Nanobody mutations at the surface of BolA

The binding site on BolA, a DNA-binding transcriptional regulator from Alphaproteobacteria, poses a problem of mixed chemistry. Its strands and helices set aromatic and aliphatic side chains beside charged ones, so a binder must cover greasy surface without leaving polar groups cut off from water and unpaired.

Target sequence: MSTSTDLFFNRPLAEIINKKLSEALNPSELDIQDQSHLHKGHSEAPETGESHFYILIVSSVFDGMTRVSRQKKVFDILKNELKEKIHALSLKTLTPEEYDSMKS

Starting nanobody (VHH): EVQLVESGGGLVQPGGSLTLSCAASGSLDDDAAMAWYRQAPGKKRELVAGIYTLDRIYYMDSVKGRFTISRDNAKNSVYLQMNSLRAEDTAVYYCAAFDWEFSLRPSTYWGQGTLVTVSS

Predicted structure:
């Protein structure tokens, strides 16, 4: 049962992204926000007319990889979505050790 | 705290050119996304051009071939070169930065805007 069916036909883009990243990266954390209007410390935002995806991914697959290599791997996984549907994307790609360090 | 300051707006004739600049103060990650939006009176704010992760560049269709976005990380700045300006380009132009506050929390920062008027 989906409460979002009437608004945007099941929000299939965010669900596709979630599935692809989960299968490819087995992340310990995966946070996908389809919002281009978040402001520091608040949810108030001007209307922009475009969606912006912020994606936080924590995965041990990134161990030993540079930030650029991690980002390229994510882009390859999402290449079809980036080609046609995603105009704006900001990534945070972390190993579990990096994530734990940033949380303390 | 990140602050964004736009400059370079003004009055220009159709067919003219302007360069908008946006300087960031404070700490942005080197790969923070930066973009230009615009808002004409009575219209929604719209994305004009952006530089995103891995230096991916986006332009809205109506500005492709006329506008060029560029970035100078050493100066913490993003630029919008606007050529062949038309009356429809008249708007307040806003710089935006998309970064990760406290390393884990996404945040969007906006400048105050700079007015571009294209008129005879």
């Amino acid at each position: 049962m989906s409460t979002s069916t009437d608004l945007f036909f099941n929000r299939p883009l965010a669900e596709i992204i979630n599935k692809k990243l989960s299968e490819a990266l087995n992340p310990s954390e995966l946070d996908i926000q389809d919002q281009s209007h978040l402001h520091k410390g608040h949810s108030e935002a001007p209307e922009t007319g475009e969606s912006h995806f912020y994606i936080l991914i924590v995965s041990s697959v990134f161990d030993g990889m540079t930030r650029v290599s991690r980002q390229k791997k994510v882009f390859d996984i999402l290449k079809n979505e980036l080609k046609e549907k995603i105009h704006a994307l900001s990534l945070k790609t972390l190993t579990p050790e990096e994530y734990d360090s940033m949380k303390s | 705290e990140v602050q964004l300051v736009e400059s370079g707006g003004g009055l220009v004739q159709p067919g003219g050119s302007l360069t908008l600049s946006c300087a960031a103060s404070g700490s942005l990650d080197d790969d923070a996304a930066m973009a230009w939006y615009r808002q004409a009176p009575g219209k929604k704010r719209e994305l004009v051009a952006g530089i995103y992760t891995l230096d991916r560049i986006y332009y809205m269709d109506s500005v492709k071939g006329r506008f060029t976005i560029s970035r100078d990380n050493a100066k913490n700045s993003v630029y919008l070169q606007m050529n062949s300006l038309r009356a429809e380009d008249t708007a307040v132009y806003y710089c935006a930065a998309f970064d990760w506050e406290f390393s884990l929390r996404p945040s969007t920062y906006w400048g105050q805007g700079t007015l571009v008027t294209v008129s005879s």

Every structure and binding effect described here comes from computation, not measurement. Numbering runs sequentially along each chain and follows no antibody scheme. Each mutant is built on and compared with the current lead, initially the starting nanobody.

1. W100L, in CDR3, is predicted to weaken binding greatly. The binder's Trp100 lies against the target's strand residues Tyr54, Ile55, Leu56, Leu91 and Lys92, whereas the mutant cannot be placed reliably. Leucine is hydrophobic too, but probably too small to cover this patch.

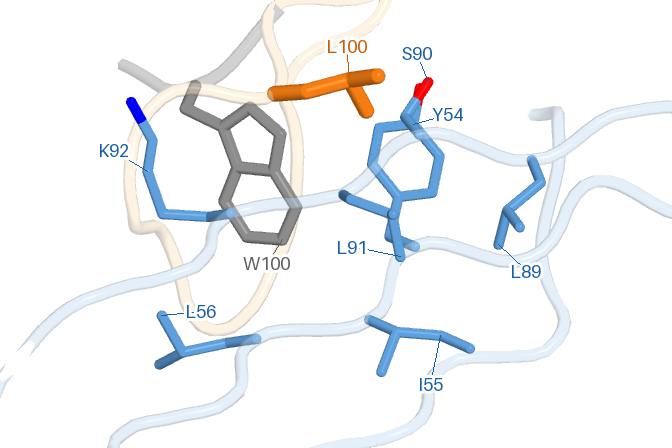
W100L laid onto the earlier pose near target Tyr54, Leu56 and Lys92, with the old side chain gray, the new one orange and target residues blue. Only one of the repeated predictions is pictured each time, with dashes for its possible hydrogen bonds; the text follows the consensus of the predictions, so the two can differ.

2. Y52V, in CDR2, sharply weakens predicted binding. The binder's Tyr52 rests against the target's His52 and Ala88, and with valine the binding mode becomes uncertain. A short, branched side chain likely cannot reach as far as the ring.

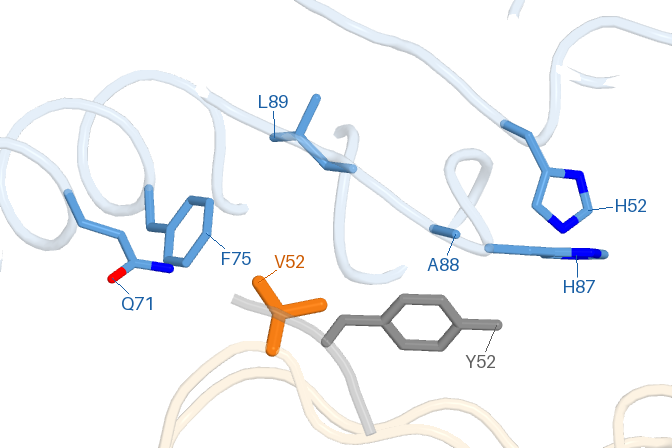
Y52V beside target His52, His87 and Ala88.

3. With D31L, in CDR1, binding is expected to be much weaker. The binder's Asp31 forms a salt bridge with the target's Arg67 and a hydrogen bond to its Gln71, both helical residues. Leucine can form neither, which may explain why no dependable complex emerges.

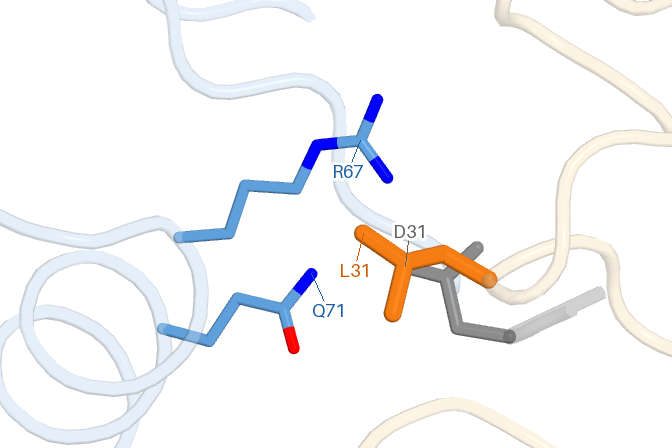
D31L with target Arg67 and Gln71.

4. Pairing W100F with Y109W in CDR3 is predicted to weaken binding severely, and the mutant's placement is unresolved. Phenylalanine offers the target's strands a smaller ring than tryptophan, while the binder's Tyr109 has no lasting contact to lose. Position 100 is the likelier cause, but this mutant cannot separate the two.

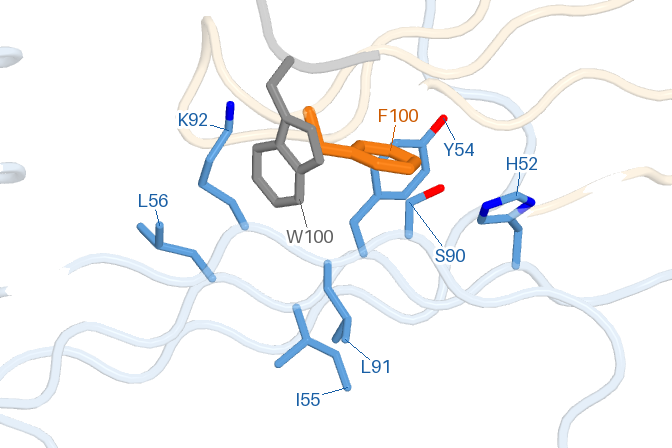
W100F laid onto the earlier pose, near target Tyr54, Leu56 and Leu91.

5. Y52E brings a large predicted loss of binding. A carboxylate replaces the ring that meets the target's His52 and Ala88, leaving no trustworthy bound structure. Since neither valine nor glutamate substitutes, the flat aromatic surface seems to matter.

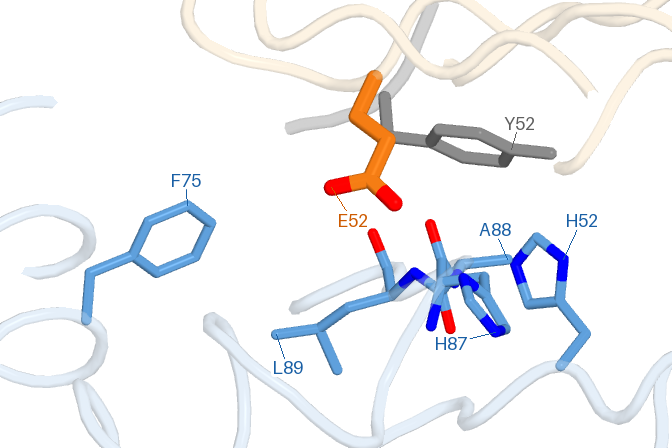
Y52E superimposed on the earlier pose, with target His52, His87 and Ala88.

6. Together, D31F and T53W are predicted to weaken binding greatly. Phenylalanine removes the charge paired with the target's Arg67. In CDR2, tryptophan replaces a compact threonine that touches target Gln71, Phe75 and Leu91 and hydrogen-bonds to the Leu89 backbone. The mutant has no settled orientation, and either mutation could be responsible.

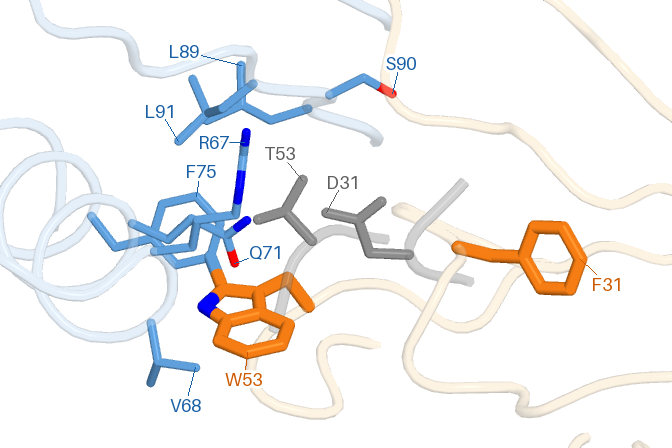
T53W and D31F among target Arg67, Gln71, Phe75 and Leu91.

7. Y58Q, in CDR2, weakens predicted binding. The binder's Tyr58 leans on the target's loop residue His87, and the mutant's contacts cannot be assigned reliably. The penalty is smaller than at binder position 52, suggesting a supporting role for this ring.

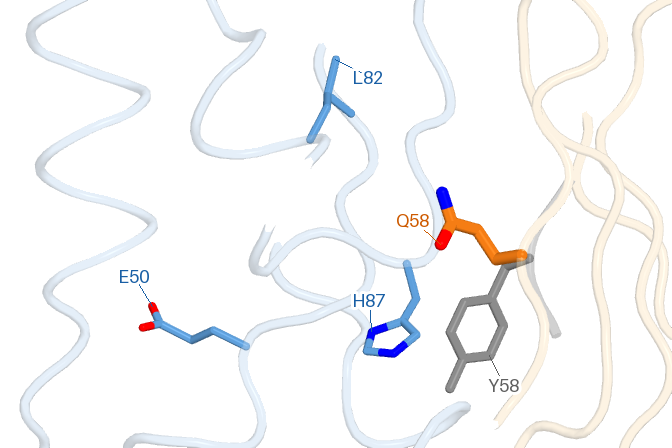
Y58Q near target Glu50, Leu82 and His87.

8. For W100E, the prediction is much weaker binding, with no convincing placement. Glutamate would put a charge against the largely hydrophobic patch around the target's Leu56 and Leu91. Nearby target Lys92 apparently offers too little compensation for losing the broad indole ring.

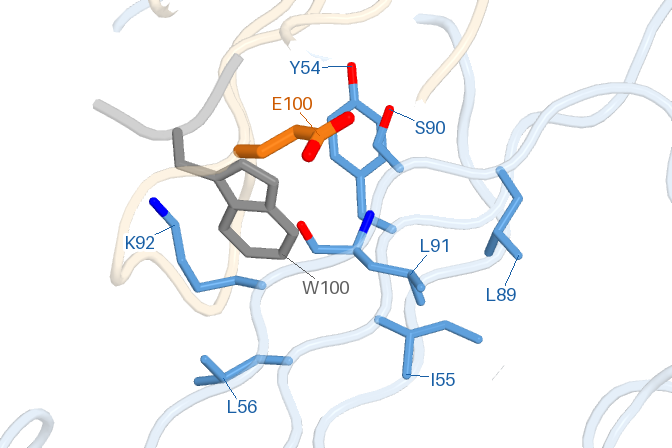
W100E laid onto the earlier pose, beside target Leu56, Leu91 and Lys92.

9. Y109V leaves predicted binding essentially unchanged. Neither tyrosine nor valine holds a steady contact with the target, so this ring appears dispensable. The starting nanobody remains the current lead.

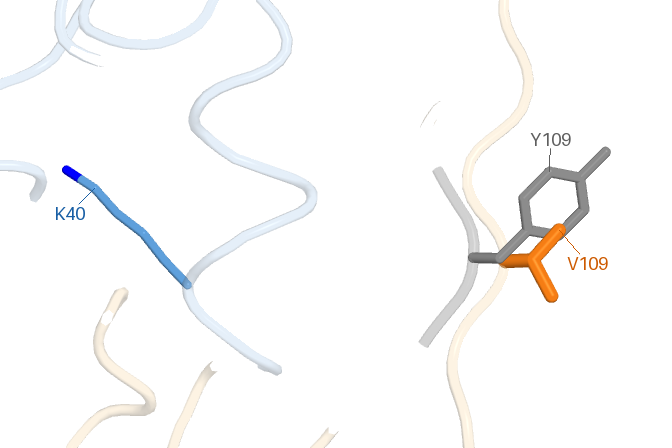
Y109V with target Lys40.

10. T53Y is predicted to weaken binding substantially, and the bound arrangement becomes unclear. The binder's Thr53 sits between the target's helix, at Gln71 and Phe75, and its strand, at Leu89 and Leu91. A rigid ring probably crowds this space, as tryptophan may in mutant 6.

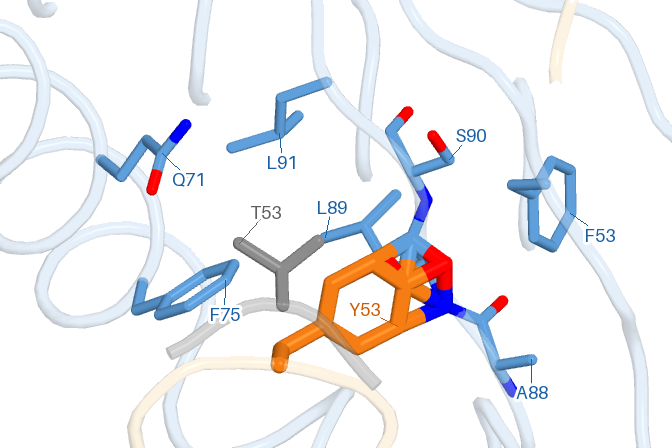
T53Y amid target Gln71, Phe75, Leu89 and Leu91.

11. Combining S103Q and T108L in CDR3 makes no appreciable difference to predicted binding. Binder position 103 has no persistent partner before or after. Leucine gives up the hydrogen bond from binder Thr108 to target Tyr54, and binder Asp31 fits less closely against target Arg67. That hydrogen bond seems expendable here, and neither mutation is kept.

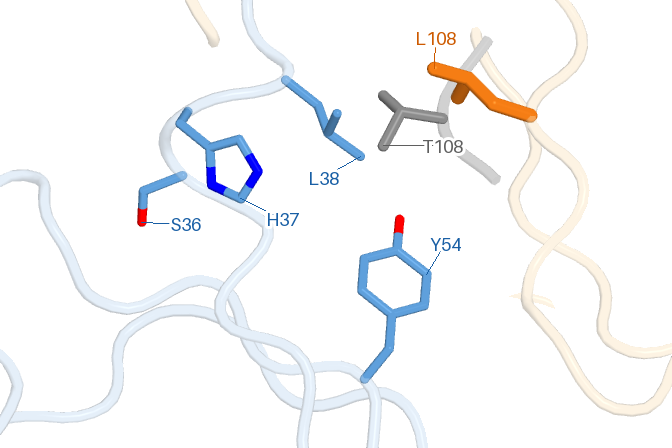
T108L near target His37, Leu38 and Tyr54.

12. E101D, in CDR3, is predicted to strengthen binding. Neither acid touches the target steadily, but neighbouring residues gain contacts: binder Trp100 meets target Ser90, binder Leu104 meets target Leu56, and binder Ser107 makes a backbone hydrogen bond to target Tyr54. The shorter side chain may let the loop settle more closely. This mutant becomes the current lead.

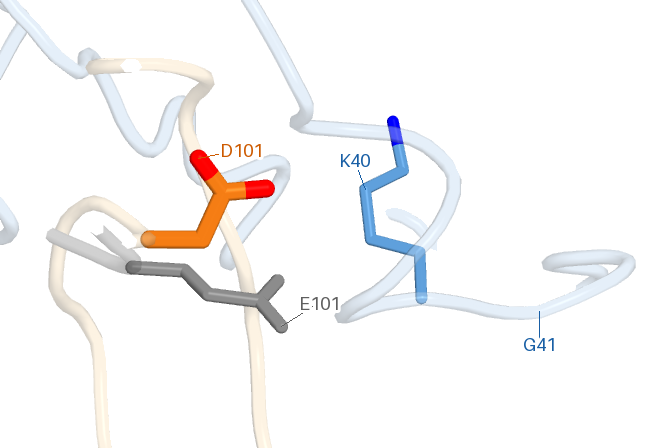
E101D with target Lys40 and Gly41.

13. T53Q strengthens predicted binding. Glutamine keeps contact with the target's Gln71 and Leu91, loses its Phe75, and hydrogen-bonds to the target backbone at Leu91 instead of Leu89. Binder Arg56 now lies against target Leu82, and binder Leu104 trades target Leu56 for Leu94. A slender, flexible amide can presumably reach the strand where rings do not fit. T53Q joins E101D in the current lead.

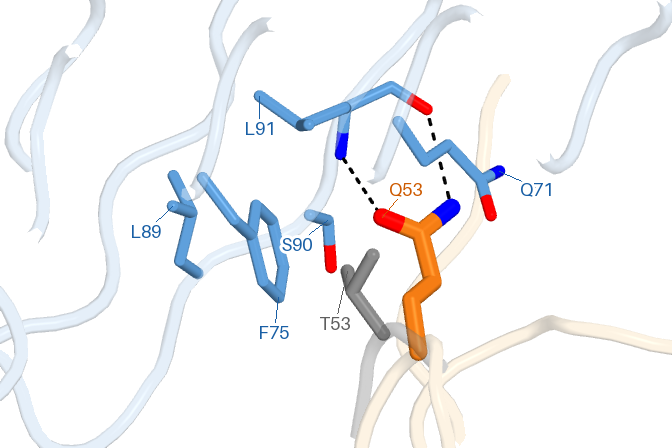
T53Q beside target Gln71, Phe75, Leu89 and Leu91.

14. With L104E, in CDR3, predicted binding falls steeply. The binder's Leu104 nestles among the target's Lys92, Leu94, Tyr99 and Met102, whereas glutamate keeps no stable contact. Stripping water from a carboxylate is probably too costly on this mostly nonpolar surface, and leucine stays.

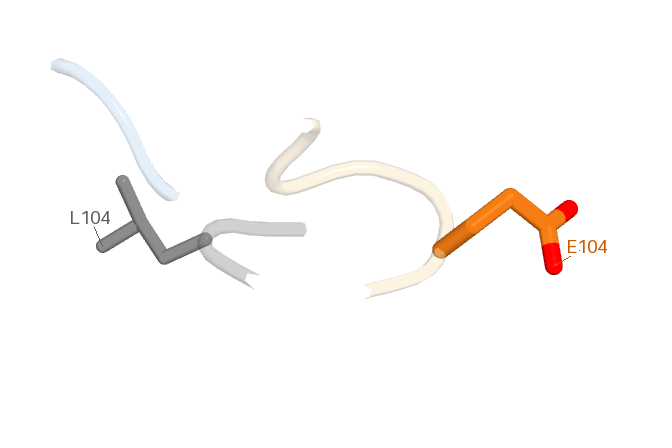
L104E with the old binder laid onto the new pose and no target residue close enough to draw.

15. P106N, also in CDR3, is expected to weaken binding. Proline touches the target's Gln33 and Tyr54, while asparagine hydrogen-bonds to the first and still touches the second. The contacts alone do not explain the loss, though proline's rigidity may help shape the loop. The current lead keeps Pro106.

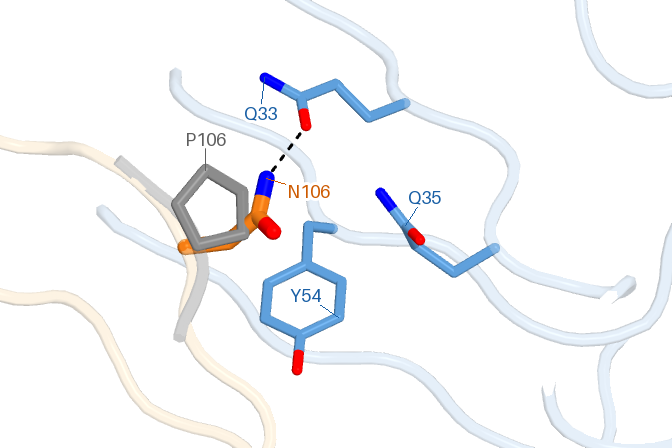
P106N near target Gln33, Gln35 and Tyr54.

16. S107V and Y109D, both in CDR3, together are predicted to strengthen binding. In the current lead, Ser107 only grazes the target's Tyr54, whereas Val107 makes a backbone hydrogen bond to it. Binder Asp109 has no steady partner. Elsewhere, the binder's Tyr37, Gln53 and Leu54 gain contacts with target Thr48, Phe75 and Val68, respectively. This suggests a small reseating of the nanobody that cannot be credited to either mutation alone. Both are carried forward.

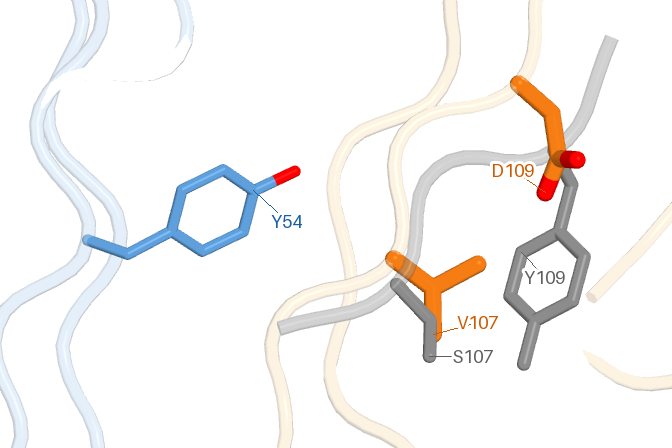
S107V and Y109D with target Tyr54.

The best design of the series is mutant 16, which carries T53Q, E101D, S107V and Y109D. It is predicted to bind much more strongly than the starting nanobody, and its interface is modelled with confidence.

Final sequence: EVQLVESGGGLVQPGGSLTLSCAASGSLDDDAAMAWYRQAPGKKRELVAGIYQLDRIYYMDSVKGRFTISRDNAKNSVYLQMNSLRAEDTAVYYCAAFDWDFSLRPVTDWGQGTLVTVSS

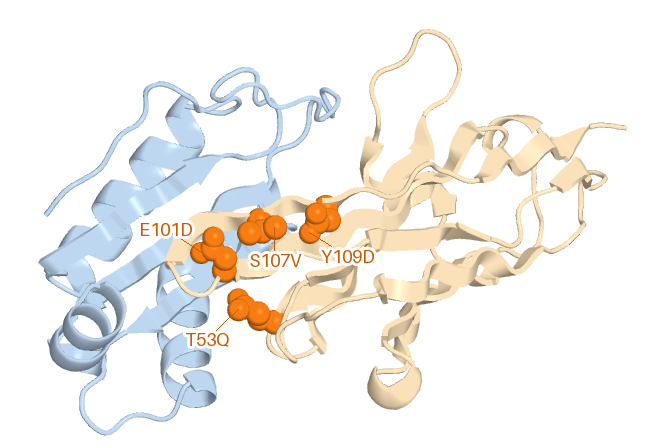
The whole final complex, with the target pale blue, the binder pale orange and side chains that differ from the start as orange spheres.

Against this site, the predictions favor a hydrophobic core with well-matched polar partners around it. On the binder, that means a broad Trp100 over the target's strands, an aromatic Tyr52 against target His52 and Ala88, a nonpolar Leu104 beside target Tyr99 and Met102, and an acidic Asp31 facing target Arg67. Binder position 53 suits a slim polar side chain that can hydrogen-bond to the target backbone, with glutamine preferred over threonine. The binder's Tyr58 and Pro106 lend support.

In CDR3, the predictions also favor Asp101 and the pairing of Val107 with Asp109, probably through loop shape, while positions 103, 108 and 109 appear more tolerant. They argue against shrinking the binder's rings at 52 and 100, placing an acid at 52, 100 or 104, making position 31 hydrophobic, or forcing a bulky aromatic into position 53.